The target is lactoylglutathione lyase from Eubacteriales.

Target sequence: MKFCWTTIHVKSLEESIRFYHNIIGLGIVSQFEAGPHMKIAMLGEPGNALIELIEQNGISQESKGISIGFEVPSIEEAMAMVKQNQIEIKSGPFSPAPSTTFFFVEDPNGLEVQIVQHG

Starting minibinder sequence: GSAERIARLNRERQRYAAEIKRIARELDENPNLSDDERKALIQQLKDAHDAYMDAYLALGELGANEDAKPEAEEIIVIVSDALRDYYLRLAAQ

A model of the two together, with the target as the first chain:
Amino acid sequence: MKFCWTTIHVKSLEESIRFYHNIIGLGIVSQFEAGPHMKIAMLGEPGNALIELIEQNGISQESKGISIGFEVPSIEEAMAMVKQNQIEIKSGPFSPAPSTTFFFVEDPNGLEVQIVQHG
Amino acid sequence: GSAERIARLNRERQRYAAEIKRIARELDENPNLSDDERKALIQQLKDAHDAYMDAYLALGELGANEDAKPEAEEIIVIVSDALRDYYLRLAAQ
């Protein structure tokens, strides 16, 4: 088995692209639509597991118990960056070990996102 | 009346659901389609999906689409799967 993508059902594709591409920094691999009812973006790096964002008119889905992690070189710079982009730090920073520091935010859909520095 | 509108919308919904499944099967079973043939089938799929969702949502405005919700969820998966496969293939070229 190969882990190929995670699908996030989003309220607004534009708003979620702003979060995952413009703020988090994931590349846009592909973006397409099927009329006004379905809009899709595939984010990440070609050849790696991707994040798929789907906005589907007339159908709503919620996720529970899921957290998505992004590794950063500097936790301090990442905290400043999310604050500058008007993103509330939900909790942290936490450092359960000397080599690990992380904090949590929410994406525009209420999904938990962990920002972590290793090292 | 409303009963006649509901009957027409149900026929349209069912027709376009069948069309979507046929196109998706054709895409899956014909790996040697030309780029132009595949592009044409993808456009037909998008058009059928649009018509399906128009009918499904119009039924919803009449309070008459709850029984069709499992079908709509299946159709969304079929369409998104086919589009993902097509557009990721294009992005890799």

All structures and binding effects described here were computed and would need confirming by experiment.

## Mutant 1: D54Q and R84G

What D54Q and R84G produced was far weaker predicted binding than the starting design, which remained the template for further substitutions. Binder D54 had hydrogen-bonded to target H37, while binder R84 had lain against target W5 and M42 and formed a salt bridge with E52. The mutant could not be placed reliably. Glycine cannot replace arginine's charge or bulk and tends to destabilize helices, but neither substitution was tested alone.

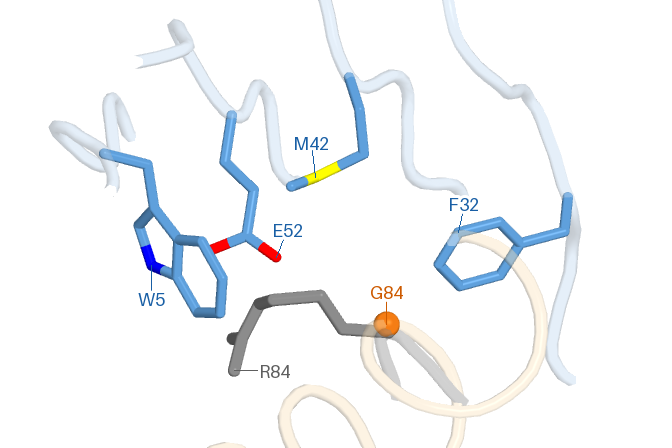
R84G beside target W5, F32, M42 and E52, with the old side chain gray, the new residue orange and the target's residues blue. Only one of the repeated predictions is pictured each time, with dashes for its possible hydrogen bonds; the text follows the consensus of the predictions, so the two can differ.

## Mutant 2: K46H

After K46H, the binder was predicted to hold the target far more loosely than the template did. The lysine, on helix 2, had hydrogen-bonded to the backbone of target E33 and touched A34. No dependable binding arrangement emerged with histidine, which may lack the necessary reach.

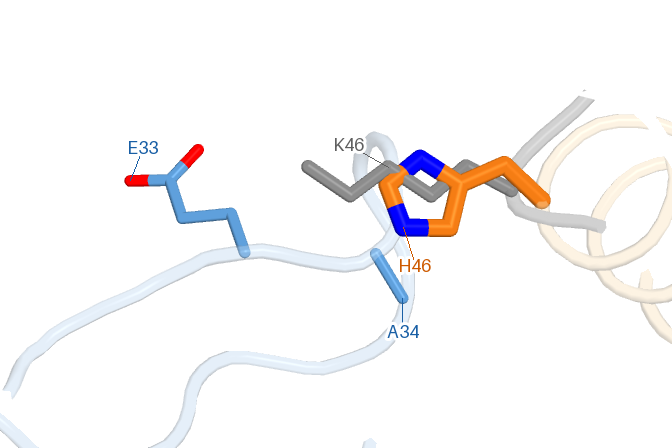
K46H with target E33 and A34.

## Mutant 3: R11A

R11A seemed not to matter for modelled binding and was not kept. Neither arginine nor alanine made lasting contact with the target from this helix 1 position.

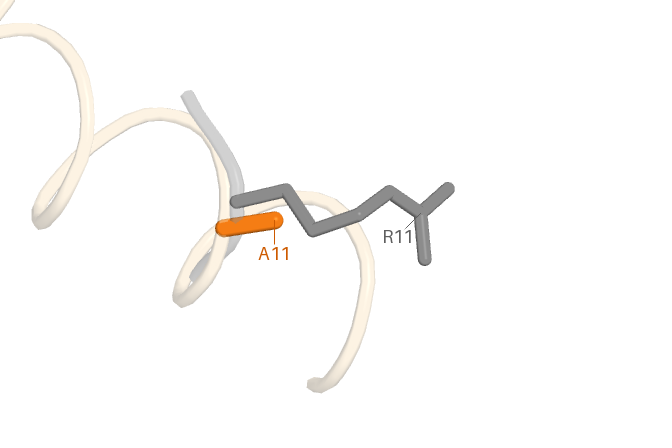
R11A, with no target residue near enough to draw.

## Mutant 4: H49N and I76V

With H49N and I76V, predicted binding went down, and the template stood. On helix 2, H49 had nestled against target A34, H37 and M38, whereas asparagine only grazed A34, M38 and Q56. On helix 3, valine preserved isoleucine's contacts with target M38, Q56 and I59, although binder S80 lost touch with target M38. The contacts suggested position 49 as the likelier cause.

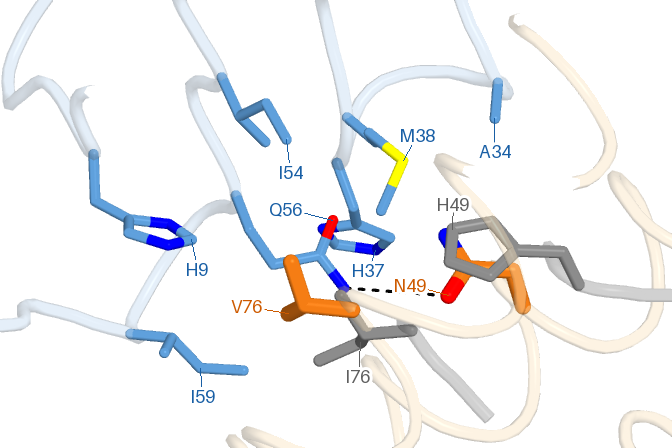
H49N and I76V with target H9, A34, H37, M38, I54, Q56 and I59.

## Mutant 5: V79F

For V79F, binding was expected to fall sharply. The helix 3 valine had rested against target M38, and the mutant had no trustworthy placement. A phenyl ring was probably too large for that space.

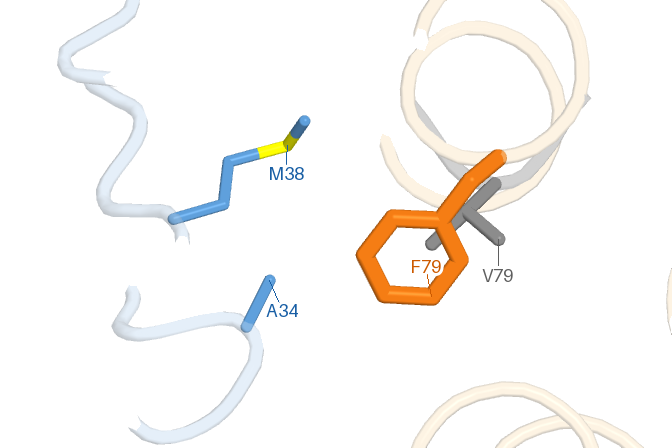
V79F with target A34 and M38.

## Mutant 6: I76V

I76V alone produced tighter predicted binding, and this mutant became the template. Valine still touched target M38 and Q56 but gave up I59. Binder M53 now met target I59, and binder H49 gained a hydrogen bond to target Q56, so the smaller side chain may have let helix 2 settle differently. The result also implicated H49N in mutant 4's decline.

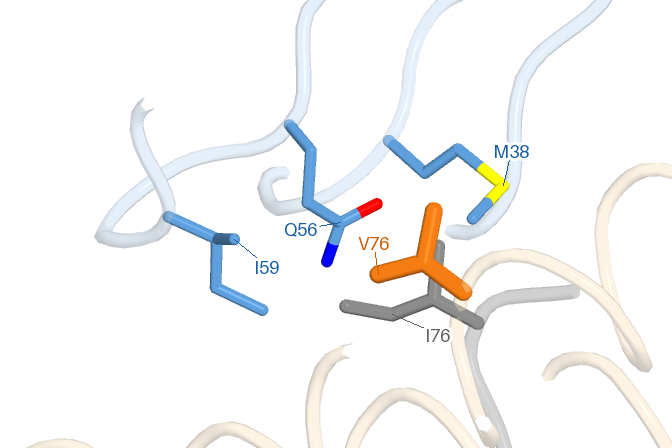
I76V with target M38, Q56 and I59.

## Mutant 7: H49Y and D50S

After H49Y and D50S, the binder's computed hold was about as tight as the template's, and neither was retained. Tyrosine kept histidine's contacts with target A34, H37 and M38 but lost the hydrogen bond to Q56. Serine only brushed target P36 and H37, losing aspartate's hydrogen bond to H37. Binder E73 replaced M53 against target I59. The contacts did not explain why the lost bonds cost so little.

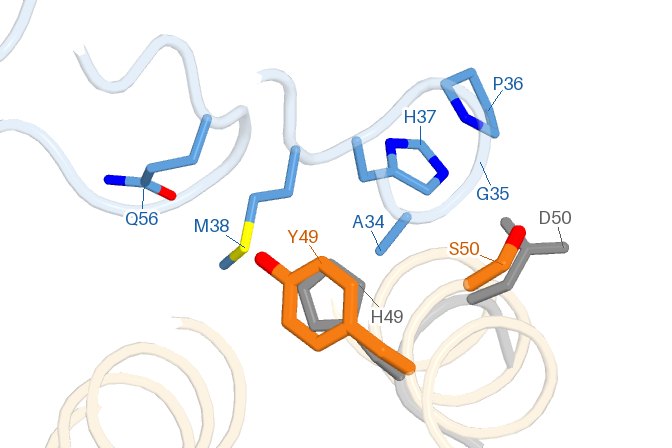
H49Y and D50S with target A34, G35, P36, H37, M38 and Q56.

## Mutant 8: M53W

M53W appeared to help predicted binding and joined I76V in the template. Methionine had touched target H37 and I59 from helix 2. Tryptophan kept these contacts, added target Q56 and hydrogen-bonded to the backbone of target N57, although binder H49 lost contact with target A34. The indole's broad face and NH donor plausibly suited this junction of strand and loop.

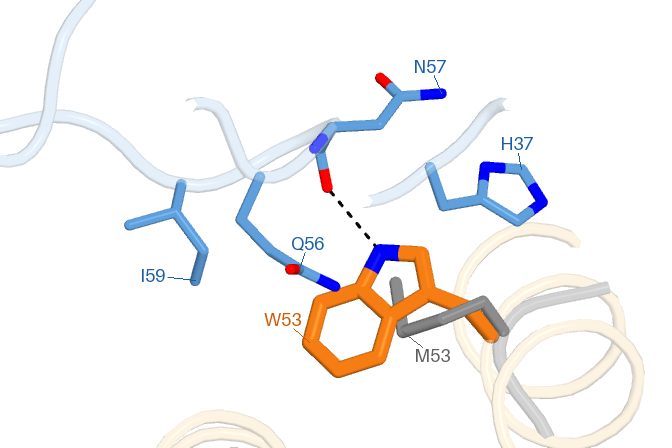
M53W with target H37, Q56, N57 and I59.

## Mutant 9: R89K

With R89K, computed binding stayed put, as did the template. Neither side chain at this helix 3 position engaged the target consistently. Binder H49 regained contact with target A34, to no evident benefit.

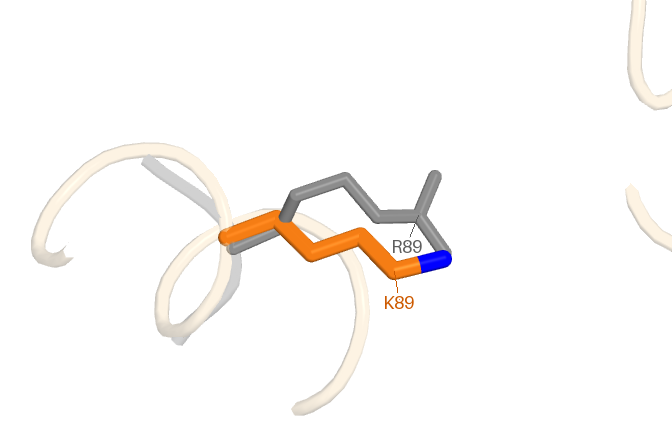
R89K, with no target residue within drawing distance.

## Mutant 10: W53D

For W53D, the model expected binding to fall steeply. Tryptophan had covered target H37, Q56 and I59 and bonded to the N57 backbone, while the aspartate mutant yielded no convincing complex. A short, charged side chain presumably could neither cover that surface nor donate the hydrogen bond.

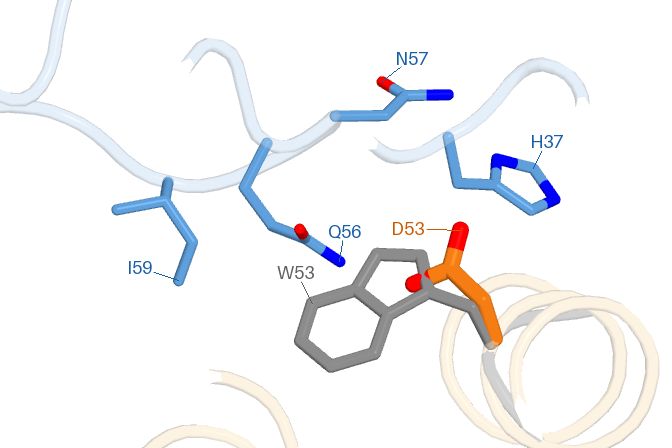
W53D laid onto the template's pose, with target H37, Q56, N57 and I59.

## Mutant 11: H49Y

H49Y on its own produced weaker predicted binding and was dropped. Like histidine, tyrosine touched target H37 and M38 and hydrogen-bonded to Q56, and it also reached A34. Binder W53 and E73 gained contacts with target N57 and I59, respectively. These gains left the decline unexplained. The neutral result for mutant 7 had come in a different setting, with S50 and M53 in the binder.

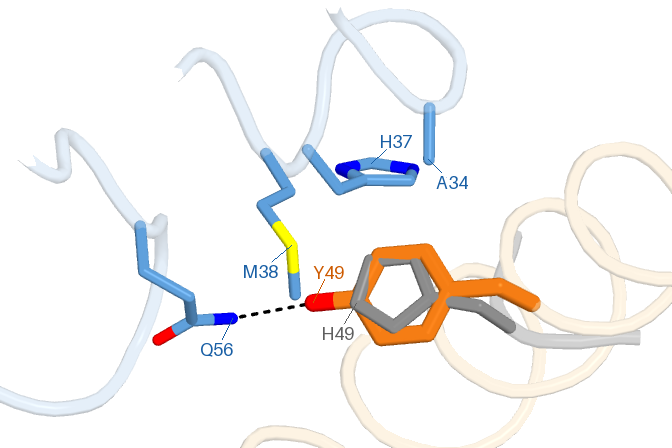
H49Y with target A34, H37, M38 and Q56.

## Mutant 12: L57Y and A91E

L57Y with A91E seemed to hurt modelled binding badly. Binder L57, on helix 2, had only skimmed target H37 and N57, whereas tyrosine pressed against both and hydrogen-bonded to the N57 backbone. Meanwhile, binder W53 lost its bond to that backbone, and binder H49 lost its bond to target Q56. On helix 3, alanine had lightly touched target V29, and glutamate grazed V29 and S30. Tyrosine may have displaced better interactions, but harm from the new charge could not be excluded.

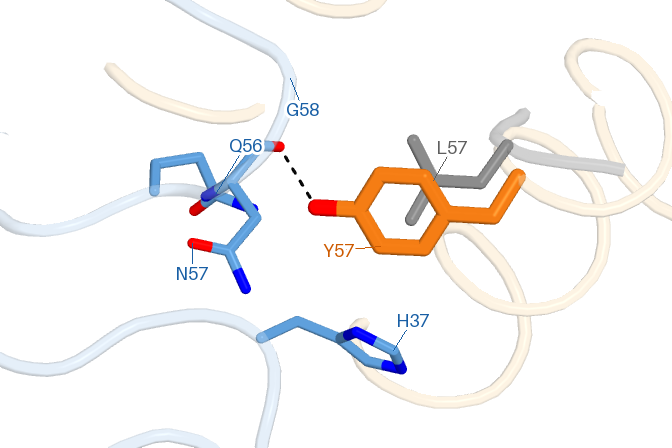
L57Y with target H37, Q56, N57 and G58.

## Mutant 13: P70S and D81N

With P70S and D81N, predicted binding went up, and both entered the template. Neither helix 3 position made persistent target contact before or after, so contacts did not account for the gain. Replacing proline might have steadied the helix, or removing a negative charge might have helped, but the effects were not separated.

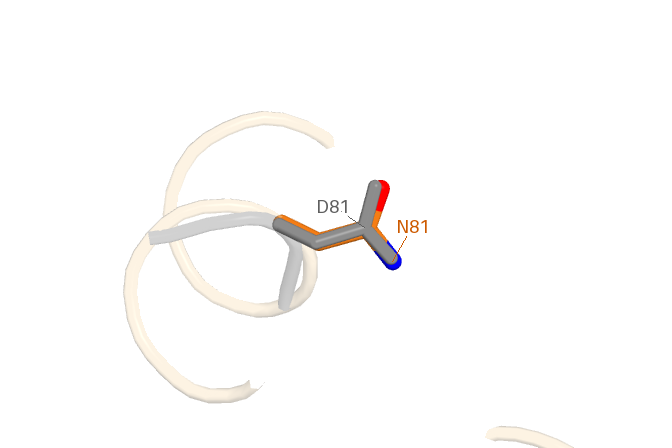
D81N, with no target residue close enough to show.

## Mutant 14: H49N

For H49N alone, binding was expected to fall, and histidine stayed. Asparagine touched target A34 and hydrogen-bonded to its backbone, abandoning histidine's contacts with H37, M38 and Q56. Binder W53 also lost its bond to target N57. Given the tyrosine results, histidine's particular size and shape probably mattered more than hydrogen bonding alone.

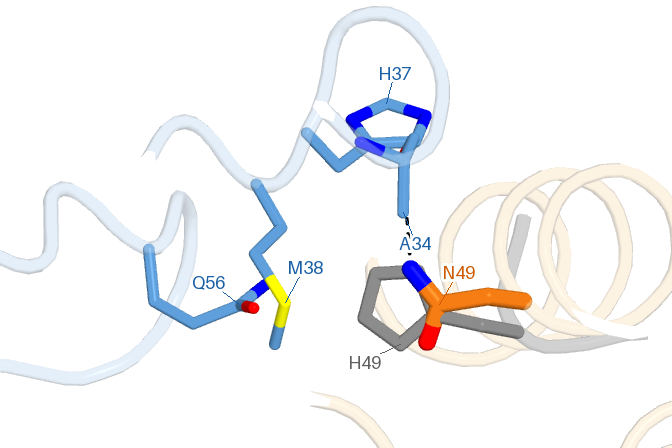
H49N with target A34, H37, M38 and Q56.

## Mutant 15: R11Q

R11Q produced essentially unaltered predicted binding and was not adopted. Glutamine, like arginine and alanine before it, found no stable target partner from helix 1.

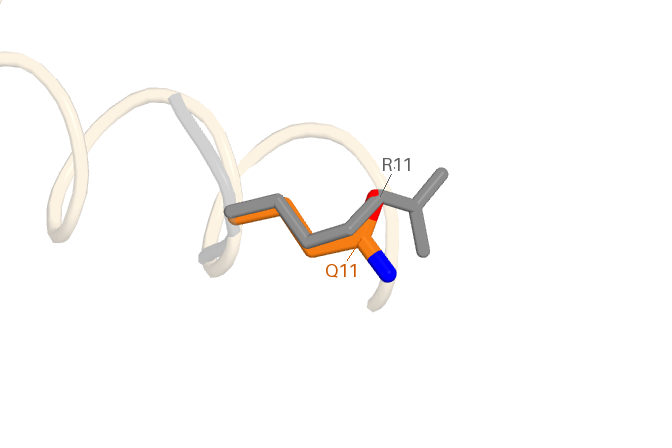
R11Q, with no target residue near enough to appear.

## Mutant 16: H49N and W53F

After H49N and W53F, the modelled binder held on far more loosely than the template did. Asparagine again turned to target A34 in place of H37, M38 and Q56. Phenylalanine kept target H37 and Q56 but lost I59 and, lacking a donor, the N57 backbone bond. Hydrogen bonds from binder K46 to target E33 and binder D50 to target H37 also disappeared. Despite new contacts elsewhere, the pair seemed to unsettle helix 2, with W53F's own share unknown.

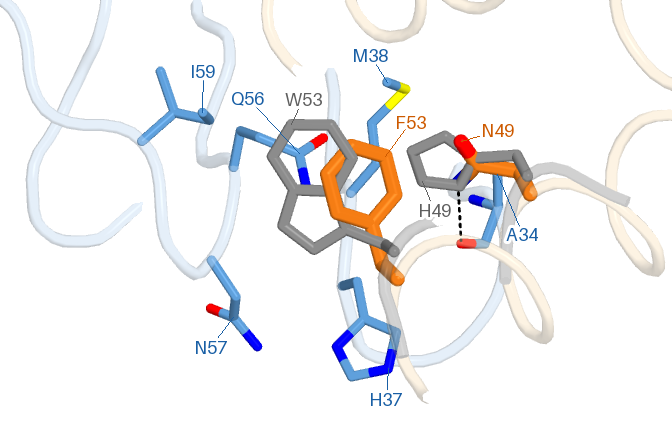
H49N and W53F with target A34, H37, M38, Q56, N57 and I59.

## The resulting design and the target's preferences

Mutant 13 was the best design overall. It carried M53W, P70S, I76V and D81N, had a confidently modelled interface, and was predicted to bind far better than the starting design.

Final sequence: GSAERIARLNRERQRYAAEIKRIARELDENPNLSDDERKALIQQLKDAHDAYWDAYLALGELGANEDAKSEAEEIVVIVSNALRDYYLRLAAQ

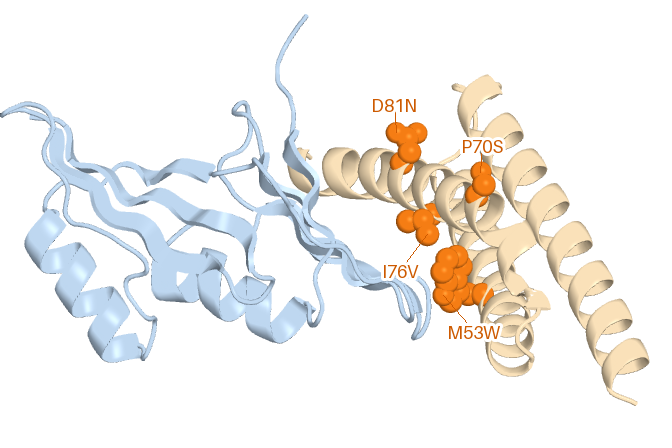
The whole final complex, with the target pale blue, the binder pale orange and side chains that differ from the start as orange spheres.

The predictions favored an interface carried by binder helices 2 and 3. On helix 2, they preferred a long lysine at 46 to reach the target's E33 backbone, and a compact histidine at 49 against target H37, M38 and Q56. At 53 they preferred tryptophan, a large aromatic donor spanning target H37, Q56, N57 and I59. Binder D50 and D54 hydrogen-bonded to target H37, though neither was changed alone.

On helix 3, small hydrophobic valines were favored at 76 and 79, beside target M38. Binder R84 supplied a positive charge for target E52 and a long side chain for W5 and M42. Binder L83 and Y87 covered target F32, and binder L88 met target M42 and L50, but these positions were never varied. Away from the interface, binder S70 and N81 were favored as a pair, while the substitutions at 11 and 89 made little difference.

The predictions argued against histidine at 46, aromatic bulk at 79, a short acidic residue at 53, and asparagine or tyrosine at 49 alongside W53. They also disfavored the pairs D54Q with R84G, L57Y with A91E, and H49N with W53F.